# Side-chain preferences of a nanobody modelled against UPF0235 protein ANT_18430

The target was the bacterial UPF0235 protein ANT_18430.

Target sequence: MSREKREFRLHDGKTGAAITVRVTPRASKNEIYEILDDGTVKIRLTAPPVEGKANEALIDFLSEVLDVPRTSLEIVAGETGRDKIVTVLNLDASTVQARILQHLS

Starting nanobody, numbered sequentially rather than by an antibody scheme: QWQLVESGGGLVQAGGSLRLSCTASGFIFSETPMGWYRQTAGNEREWVAFIDTDGRIVYADSVKGRFTISRDNAKNTVYLQMNSLKPEDTAVYYCATLLDAGLYKQMYWGQGTPVTVSS

Here is the predicted structure of the unmutated complex.
Amino acid sequence: MSREKREFRLHDGKTGAAITVRVTPRASKNEIYEILDDGTVKIRLTAPPVEGKANEALIDFLSEVLDVPRTSLEIVAGETGRDKIVTVLNLDASTVQARILQHLS
Amino acid sequence: QWQLVESGGGLVQAGGSLRLSCTASGFIFSETPMGWYRQTAGNEREWVAFIDTDGRIVYADSVKGRFTISRDNAKNTVYLQMNSLKPEDTAVYYCATLLDAGLYKQMYWGQGTPVTVSS
Repeated sequence: MSREKREFRLHDGKTGAAITVRVTPRASKNEIYEILDDGTVKIRLTAPPVEGKANEALIDFLSEVLDVPRTSLEIVAGETGRDKIVTVLNLDASTVQARILQHLS
Repeated sequence: QWQLVESGGGLVQAGGSLRLSCTASGFIFSETPMGWYRQTAGNEREWVAFIDTDGRIVYADSVKGRFTISRDNAKNTVYLQMNSLKPEDTAVYYCATLLDAGLYKQMYWGQGTPVTVSS
């Protein structure tokens, strides 16, 4: 096996993905309401705009949408307070995309 | 093709320190976020630390105050300085990156570098 092919396939059957989400708190319901051209997923949450509560609600909501345990999800960046990067273990990017699109209202 | 090569793992006594390195090639390193994950036998891979392209950093609670992630874009290298090591830090440590896959990003890992912390 060439070094290039071997290294390209190094994630040993494990998979993961990341999404950028933009959160609007204090909404009337939890929903995915728009996907921007750059892939940013716009999400409304009923939770108040208190960082710990909004983050917990985001993880709960995404766990439901993506059908993964909460422990598969991490908020790894929260730039500017509303845009966040969420990593998803054990789910590939194409499946994440499909499930996000299935839940787009 | 892209490549991630971890190094710096080994055997260390509890309370000791190790510095892990991960050298990347085949993608534009300065434009990709980087992270460290770890895995113990029989368990799922666990996130440890993340560094974004603008230098913003996040740690898992279990390592805050003990581990430091950094990157050197000139060397295409991400580091994990691990201080005050505990036996529960024993794991294989994986460097990770996120590369575009359609509208979202796919995670990729290197082959890992083993770390053993003895009591």

All structures and outcomes described here were predicted by computation, and none was tested experimentally.

## The end of CDR3

The first step, M107L, replaced a CDR3 methionine that lay against target Gly16, Ala17 and Leu89 and shared a backbone hydrogen bond with Gly16. Predicted affinity fell relative to the starting design, which remained the reference, meaning the best design so far. The model could not place the variant reliably. A shorter, branched leucine may have fitted this surface less well than flexible methionine.

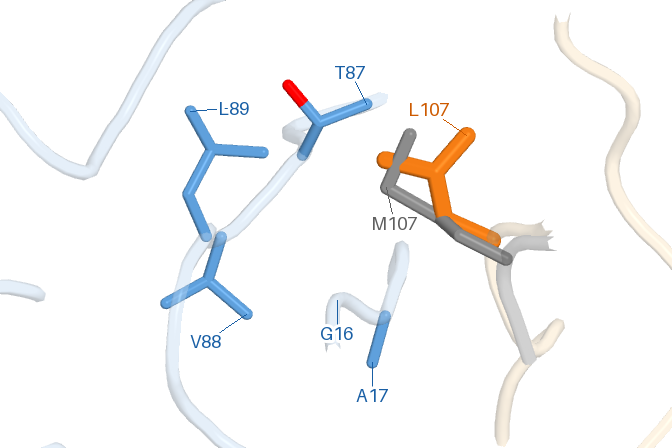
M107L is shown with the old side chain in gray, the new one in orange, and target residues including Gly16, Ala17 and Leu89 in blue. The close-ups each come from a single predicted structure, whose polar contacts are dashed; only those that persist from model to model count as bonds in the text.

Q106G removed a side chain from the adjacent position, where glutamine hydrogen-bonded to target Thr15 and the backbone of Gly16 and Ala93, and rested on Asp92. The variant underperformed in silico. Its binding geometry was uncertain, but glycine could supply no side-chain hydrogen bonds and probably loosened the loop.

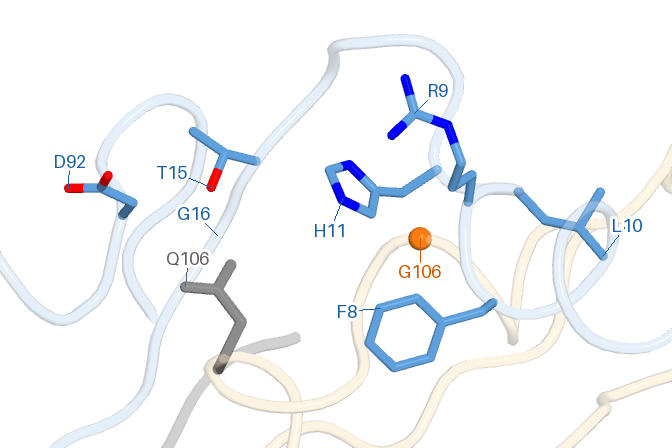
Q106G is overlaid on the reference pose near target Thr15, Gly16 and Asp92.

## CDR2 and the middle of CDR3

F50Y added a hydroxyl to the CDR2 ring that sat on target Val76. The result was a predicted loss, and no dependable complex emerged. Burying a polar group against this nonpolar patch may have been costly.

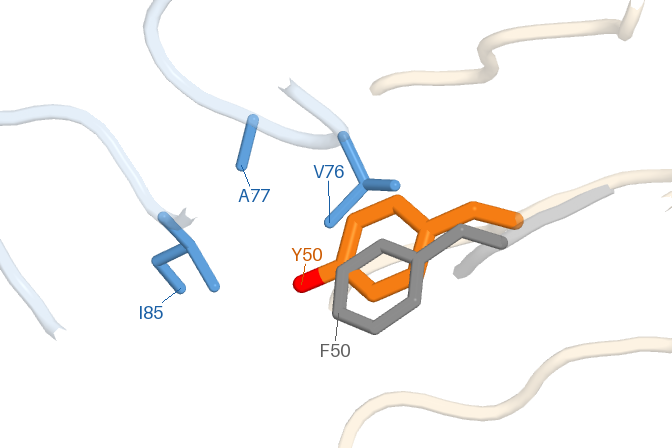
F50Y is shown beside target Val76, Ala77 and Ile85.

Y104L exchanged a CDR3 tyrosine in contact with target Ile19, Val41 and Gln97. Predicted affinity was essentially unchanged, and the reference kept tyrosine. Leucine touched target Ile19, Ala93, Val96 and Gln97, while binder Gln106 lost its hydrogen bond to target Thr15. The site apparently accepted a nonpolar side chain without a ring.

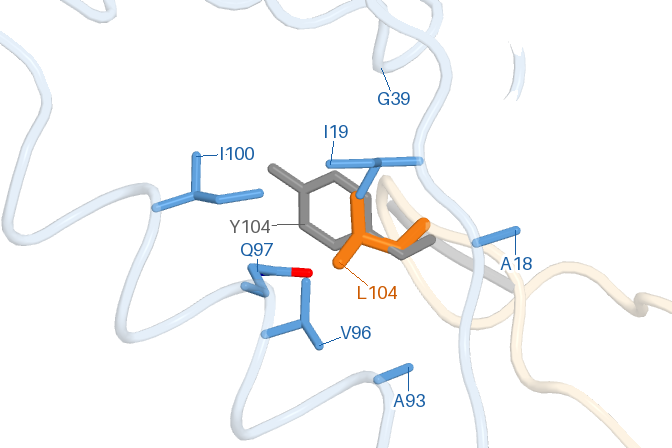
Y104L is shown among target Ile19, Ala93, Val96 and Gln97.

V58R put arginine in place of a CDR2 valine whose only partner was target Val76. Predicted affinity rose sharply, and the variant became the reference. Arg58 still lay on Val76, but also formed salt bridges with target Glu74 and Glu79 and a hydrogen bond to the backbone of Ile75. Arginine probably suited this strand because its stem covered the valine while its charged tip reached the flanking acids.

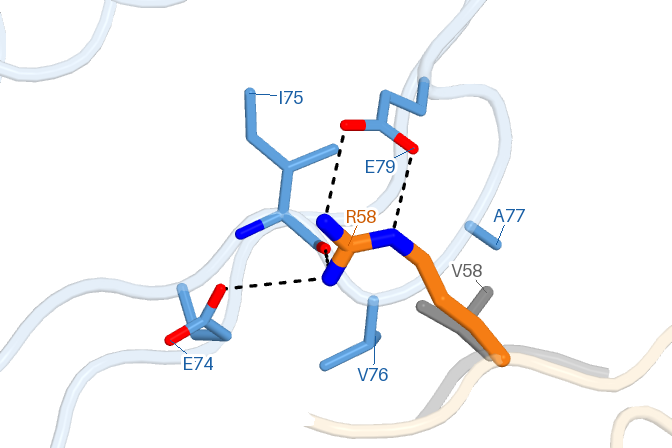
V58R is shown with target Glu74, Ile75, Val76 and Glu79.

R58Y then substituted tyrosine for that arginine, the partner of target Glu74, Ile75, Val76 and Glu79. By the model, this variant was far less likely to bind. Tyr58 rested on target Ala77 and the nanobody shifted, bringing binder Trp2 and Tyr108 onto target Phe8, and binder Met107 onto target Ala17. The added packing seemingly could not replace the charge pairing.

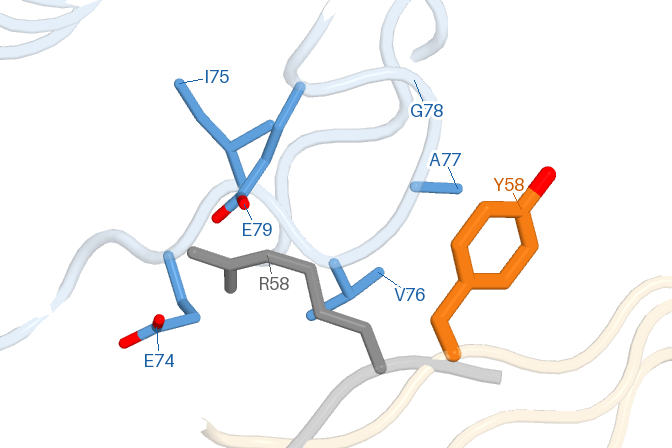
R58Y is shown with target Glu74, Val76, Ala77 and Glu79.

## Along the CDR3 loop

L103F enlarged a binder leucine that leaned on target Gly39. The substitution was predicted to diminish binding. Phenylalanine reached target Ile35, Gly39, Gln97 and Leu101. Binder Trp2 and Tyr108 also met target Phe8, and binder Arg58 settled against target Glu79. These broader contacts did not explain the loss.

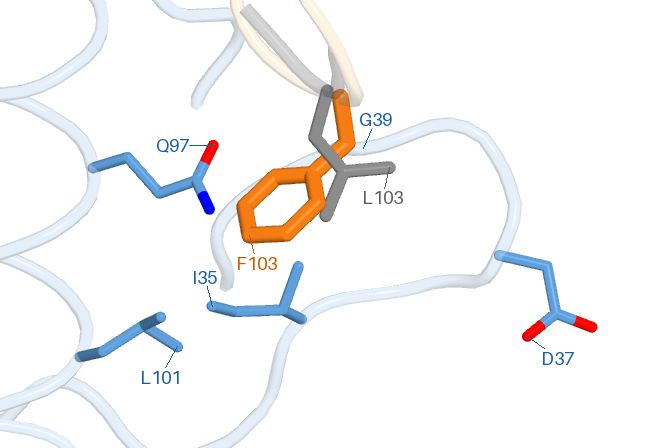
L103F is shown near target Ile35, Gly39, Gln97 and Leu101.

K105F changed a lysine whose main chain was hydrogen-bonded to that of target Ala18. A large predicted loss followed, with no trustworthy placement of the nanobody. Although the original contact involved only backbone, the side chain appeared to matter, perhaps through its charge or its influence on loop shape.

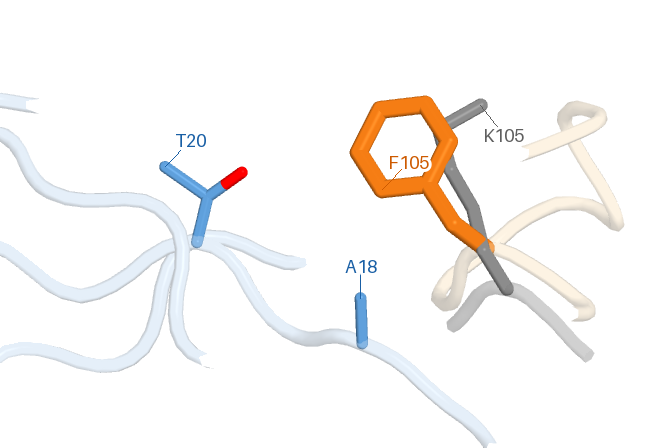
K105F is shown beside target Ala18 and Thr20.

D100R reversed the charge of a binder aspartate that had no consistent contact with the target. The variant outperformed the reference in silico and replaced it, now carrying both Arg58 and Arg100. The new arginine only grazed target Asp38. Elsewhere, binder Glu44 gained a salt bridge with target Lys14, and binder Arg58 and Tyr104 gained packing against target Glu79 and Gly39, respectively. Turning repulsion near Asp38 into loose attraction was a plausible cause.

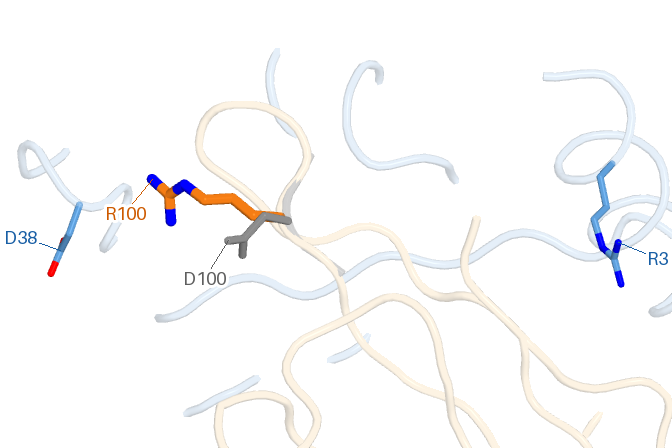
D100R is shown with target Arg3 and Asp38.

R100H placed histidine where arginine had brushed target Asp38. Predicted affinity fell. Histidine found no lasting partner, and binder Tyr104 and Tyr108 parted from target Gly39 and Phe8, respectively. Being shorter and mostly uncharged, histidine presumably offered less attraction to the aspartate.

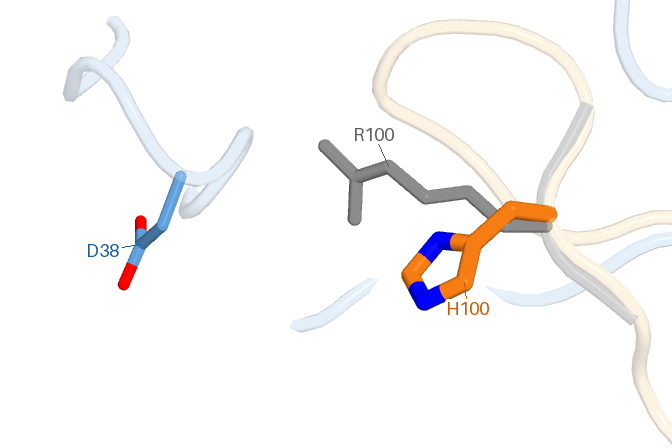
R100H is shown near target Asp38.

Q106E converted to an acid the glutamine that hydrogen-bonded to target Thr15, Gly16 and Ala93 and lay against Asp92 and Ala93. This was predicted to diminish binding greatly. Glutamate kept only the packing on Ala93, while binder Tyr104 lost target Val41 and binder Tyr108 lost target Phe8. Like glycine, glutamate lacked a side-chain hydrogen-bond donor, and its charge may also have been repelled by Asp92.

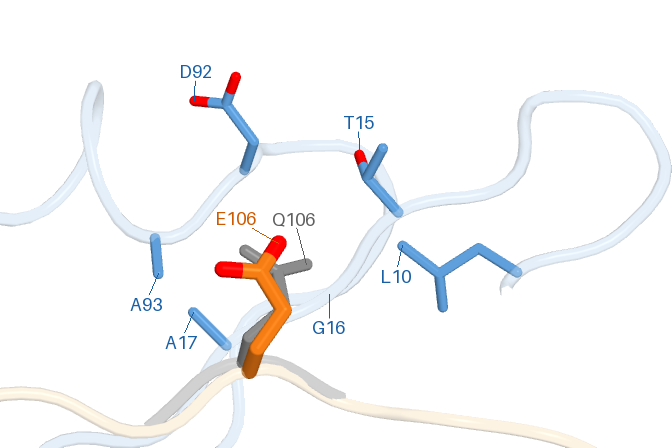
Q106E is shown among target Thr15, Gly16, Asp92 and Ala93.

Y104R introduced arginine where tyrosine touched target Ile19, Gly39, Val41 and Gln97. The variant underperformed by a wide margin in silico, and its docking was unresolved. The likely penalty was the burial of a charge in a largely hydrophobic site that had tolerated leucine.

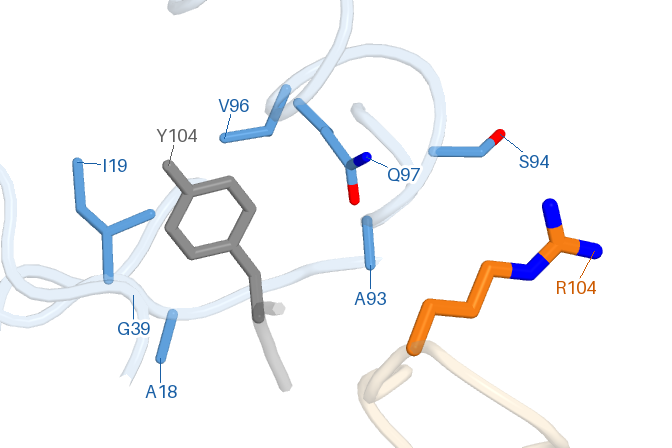
Y104R is overlaid on the reference pose near target Ile19, Gly39, Val96 and Gln97.

K105L set leucine in place of the lysine paired with the backbone of target Ala18. Predicted affinity fell steeply. Leucine preserved the hydrogen bond and added packing on Ala18, although binder Tyr104 and Tyr108 no longer reached target Gly39 and Phe8, respectively. The local contacts did not account for so large a drop. Together with K105F, the result suggested that hydrophobic side chains were poorly suited here.

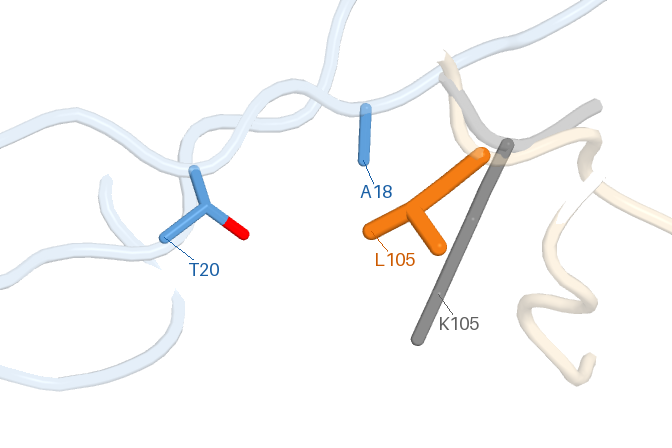
K105L is shown beside target Ala18 and Thr20.

## The acidic strand opposite CDR2

R58F replaced the arginine that, in the current reference, lay against target Val76 and Glu79 and formed a salt bridge with the latter. The predicted loss was large. Phe58 touched only target Ala77, while binder Tyr104 gained target Ile100 and binder Met107 lost target Leu89. The resemblance to R58Y supported the inference that this acidic surface favored a positive charge over an aromatic ring.

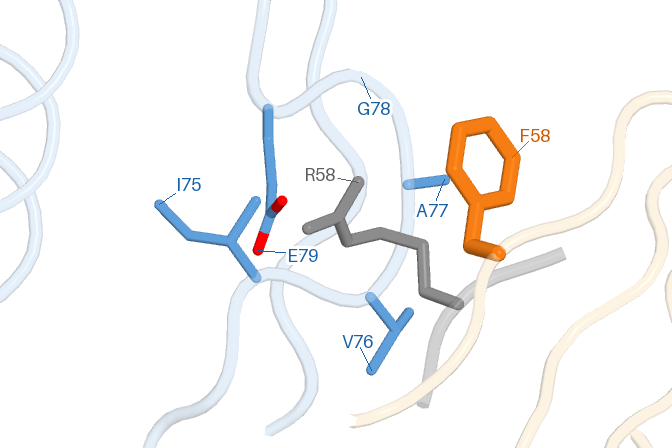
R58F is shown with target Val76, Ala77 and Glu79.

## The helix face opposite CDR3

Y104F removed the hydroxyl from the ring lying among target Ile19, Gly39, Val41 and Gln97. The substitution was predicted to boost binding and was carried into the reference. Phe104 gave up Gly39, kept the other partners, and added Val96 and Ile100 on the target helix. Binder Leu103 moved from target Gly39 to Leu101. Phenylalanine probably filled this hydrophobic site better than leucine, without the polar group of tyrosine or the charge of arginine.

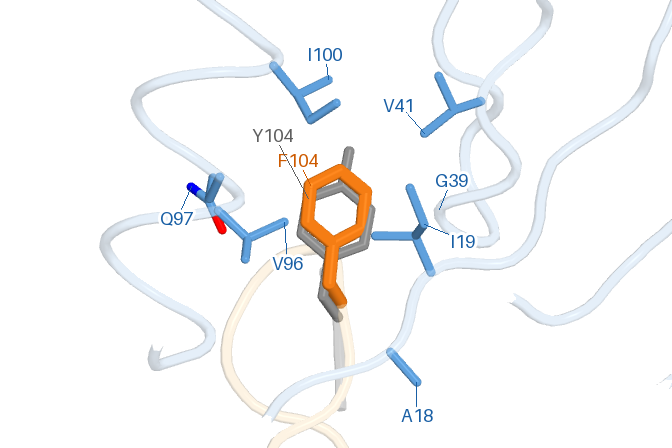
Y104F is shown among target Ile19, Val41, Val96, Gln97 and Ile100.

L103T shortened the leucine that now rested on target Gln97 and Leu101 and hydrogen-bonded to Gln97 through its own backbone. The model judged the variant less likely to bind. Threonine made only glancing contact with target Ile35, Gly39 and Gln97, and binder Glu44 lost its salt bridge with target Lys14. Since the larger phenylalanine had also done worse, in an earlier reference, a medium-sized aliphatic side chain seemed the best fit.

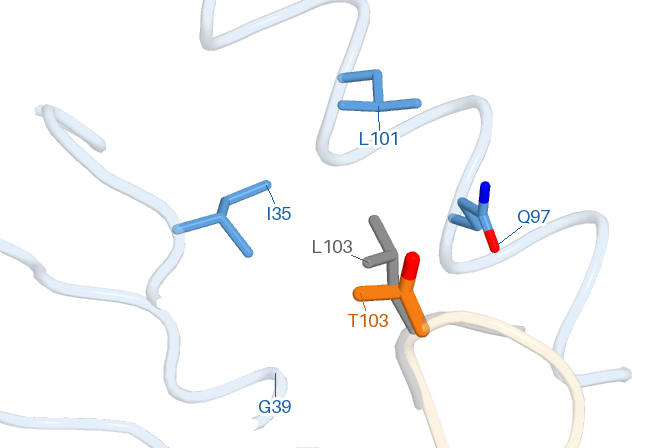
L103T is shown near target Ile35, Gly39, Gln97 and Leu101.

## The interface as a whole

The best design of the series was V58R+D100R+Y104F. It far outperformed the starting nanobody in silico, and its interface was modelled with confidence.

Final sequence: QWQLVESGGGLVQAGGSLRLSCTASGFIFSETPMGWYRQTAGNEREWVAFIDTDGRIRYADSVKGRFTISRDNAKNTVYLQMNSLKPEDTAVYYCATLLRAGLFKQMYWGQGTPVTVSS

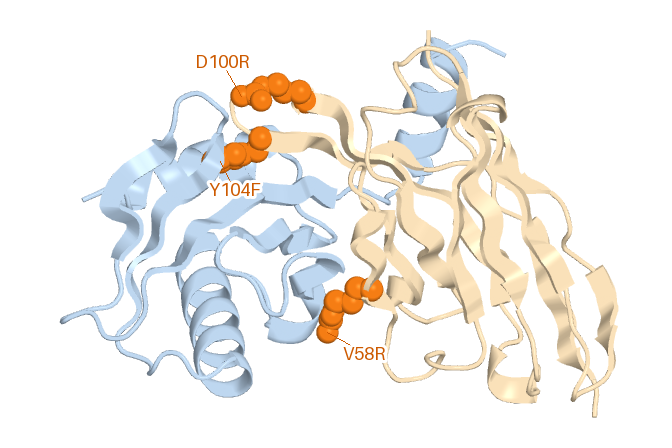
The final complex is shown with the target in pale blue, the binder in pale orange, and the side chains of V58R+D100R+Y104F as orange spheres.

The predictions favored a binder that engaged two regions of the target. At the acidic strand, they favored arginine at binder position 58 to pair with target Glu74 and Glu79, while binder Trp47 and Phe50 covered target Val76. In the second region, binder Lys105 and Met107 made backbone hydrogen bonds with target Ala18 and Gly16, respectively. Around that pairing, the preferred binder side chains were a nonpolar ring at 104 and leucine at 103 against the helix, a hydrogen-bonding amide at 106, and arginine at 100 near target Asp38.

By the same predictions, the binder substitutions to avoid were aromatic rings at 58, a ring hydroxyl at 50, a positive charge at 104, hydrophobic replacements for Lys105, and glycine or an acid at 106. Leucine at 107 and either phenylalanine or threonine at 103 were also disfavored. Matching charge and polarity to each patch of the target was a better guide to predicted affinity than simply adding contacts.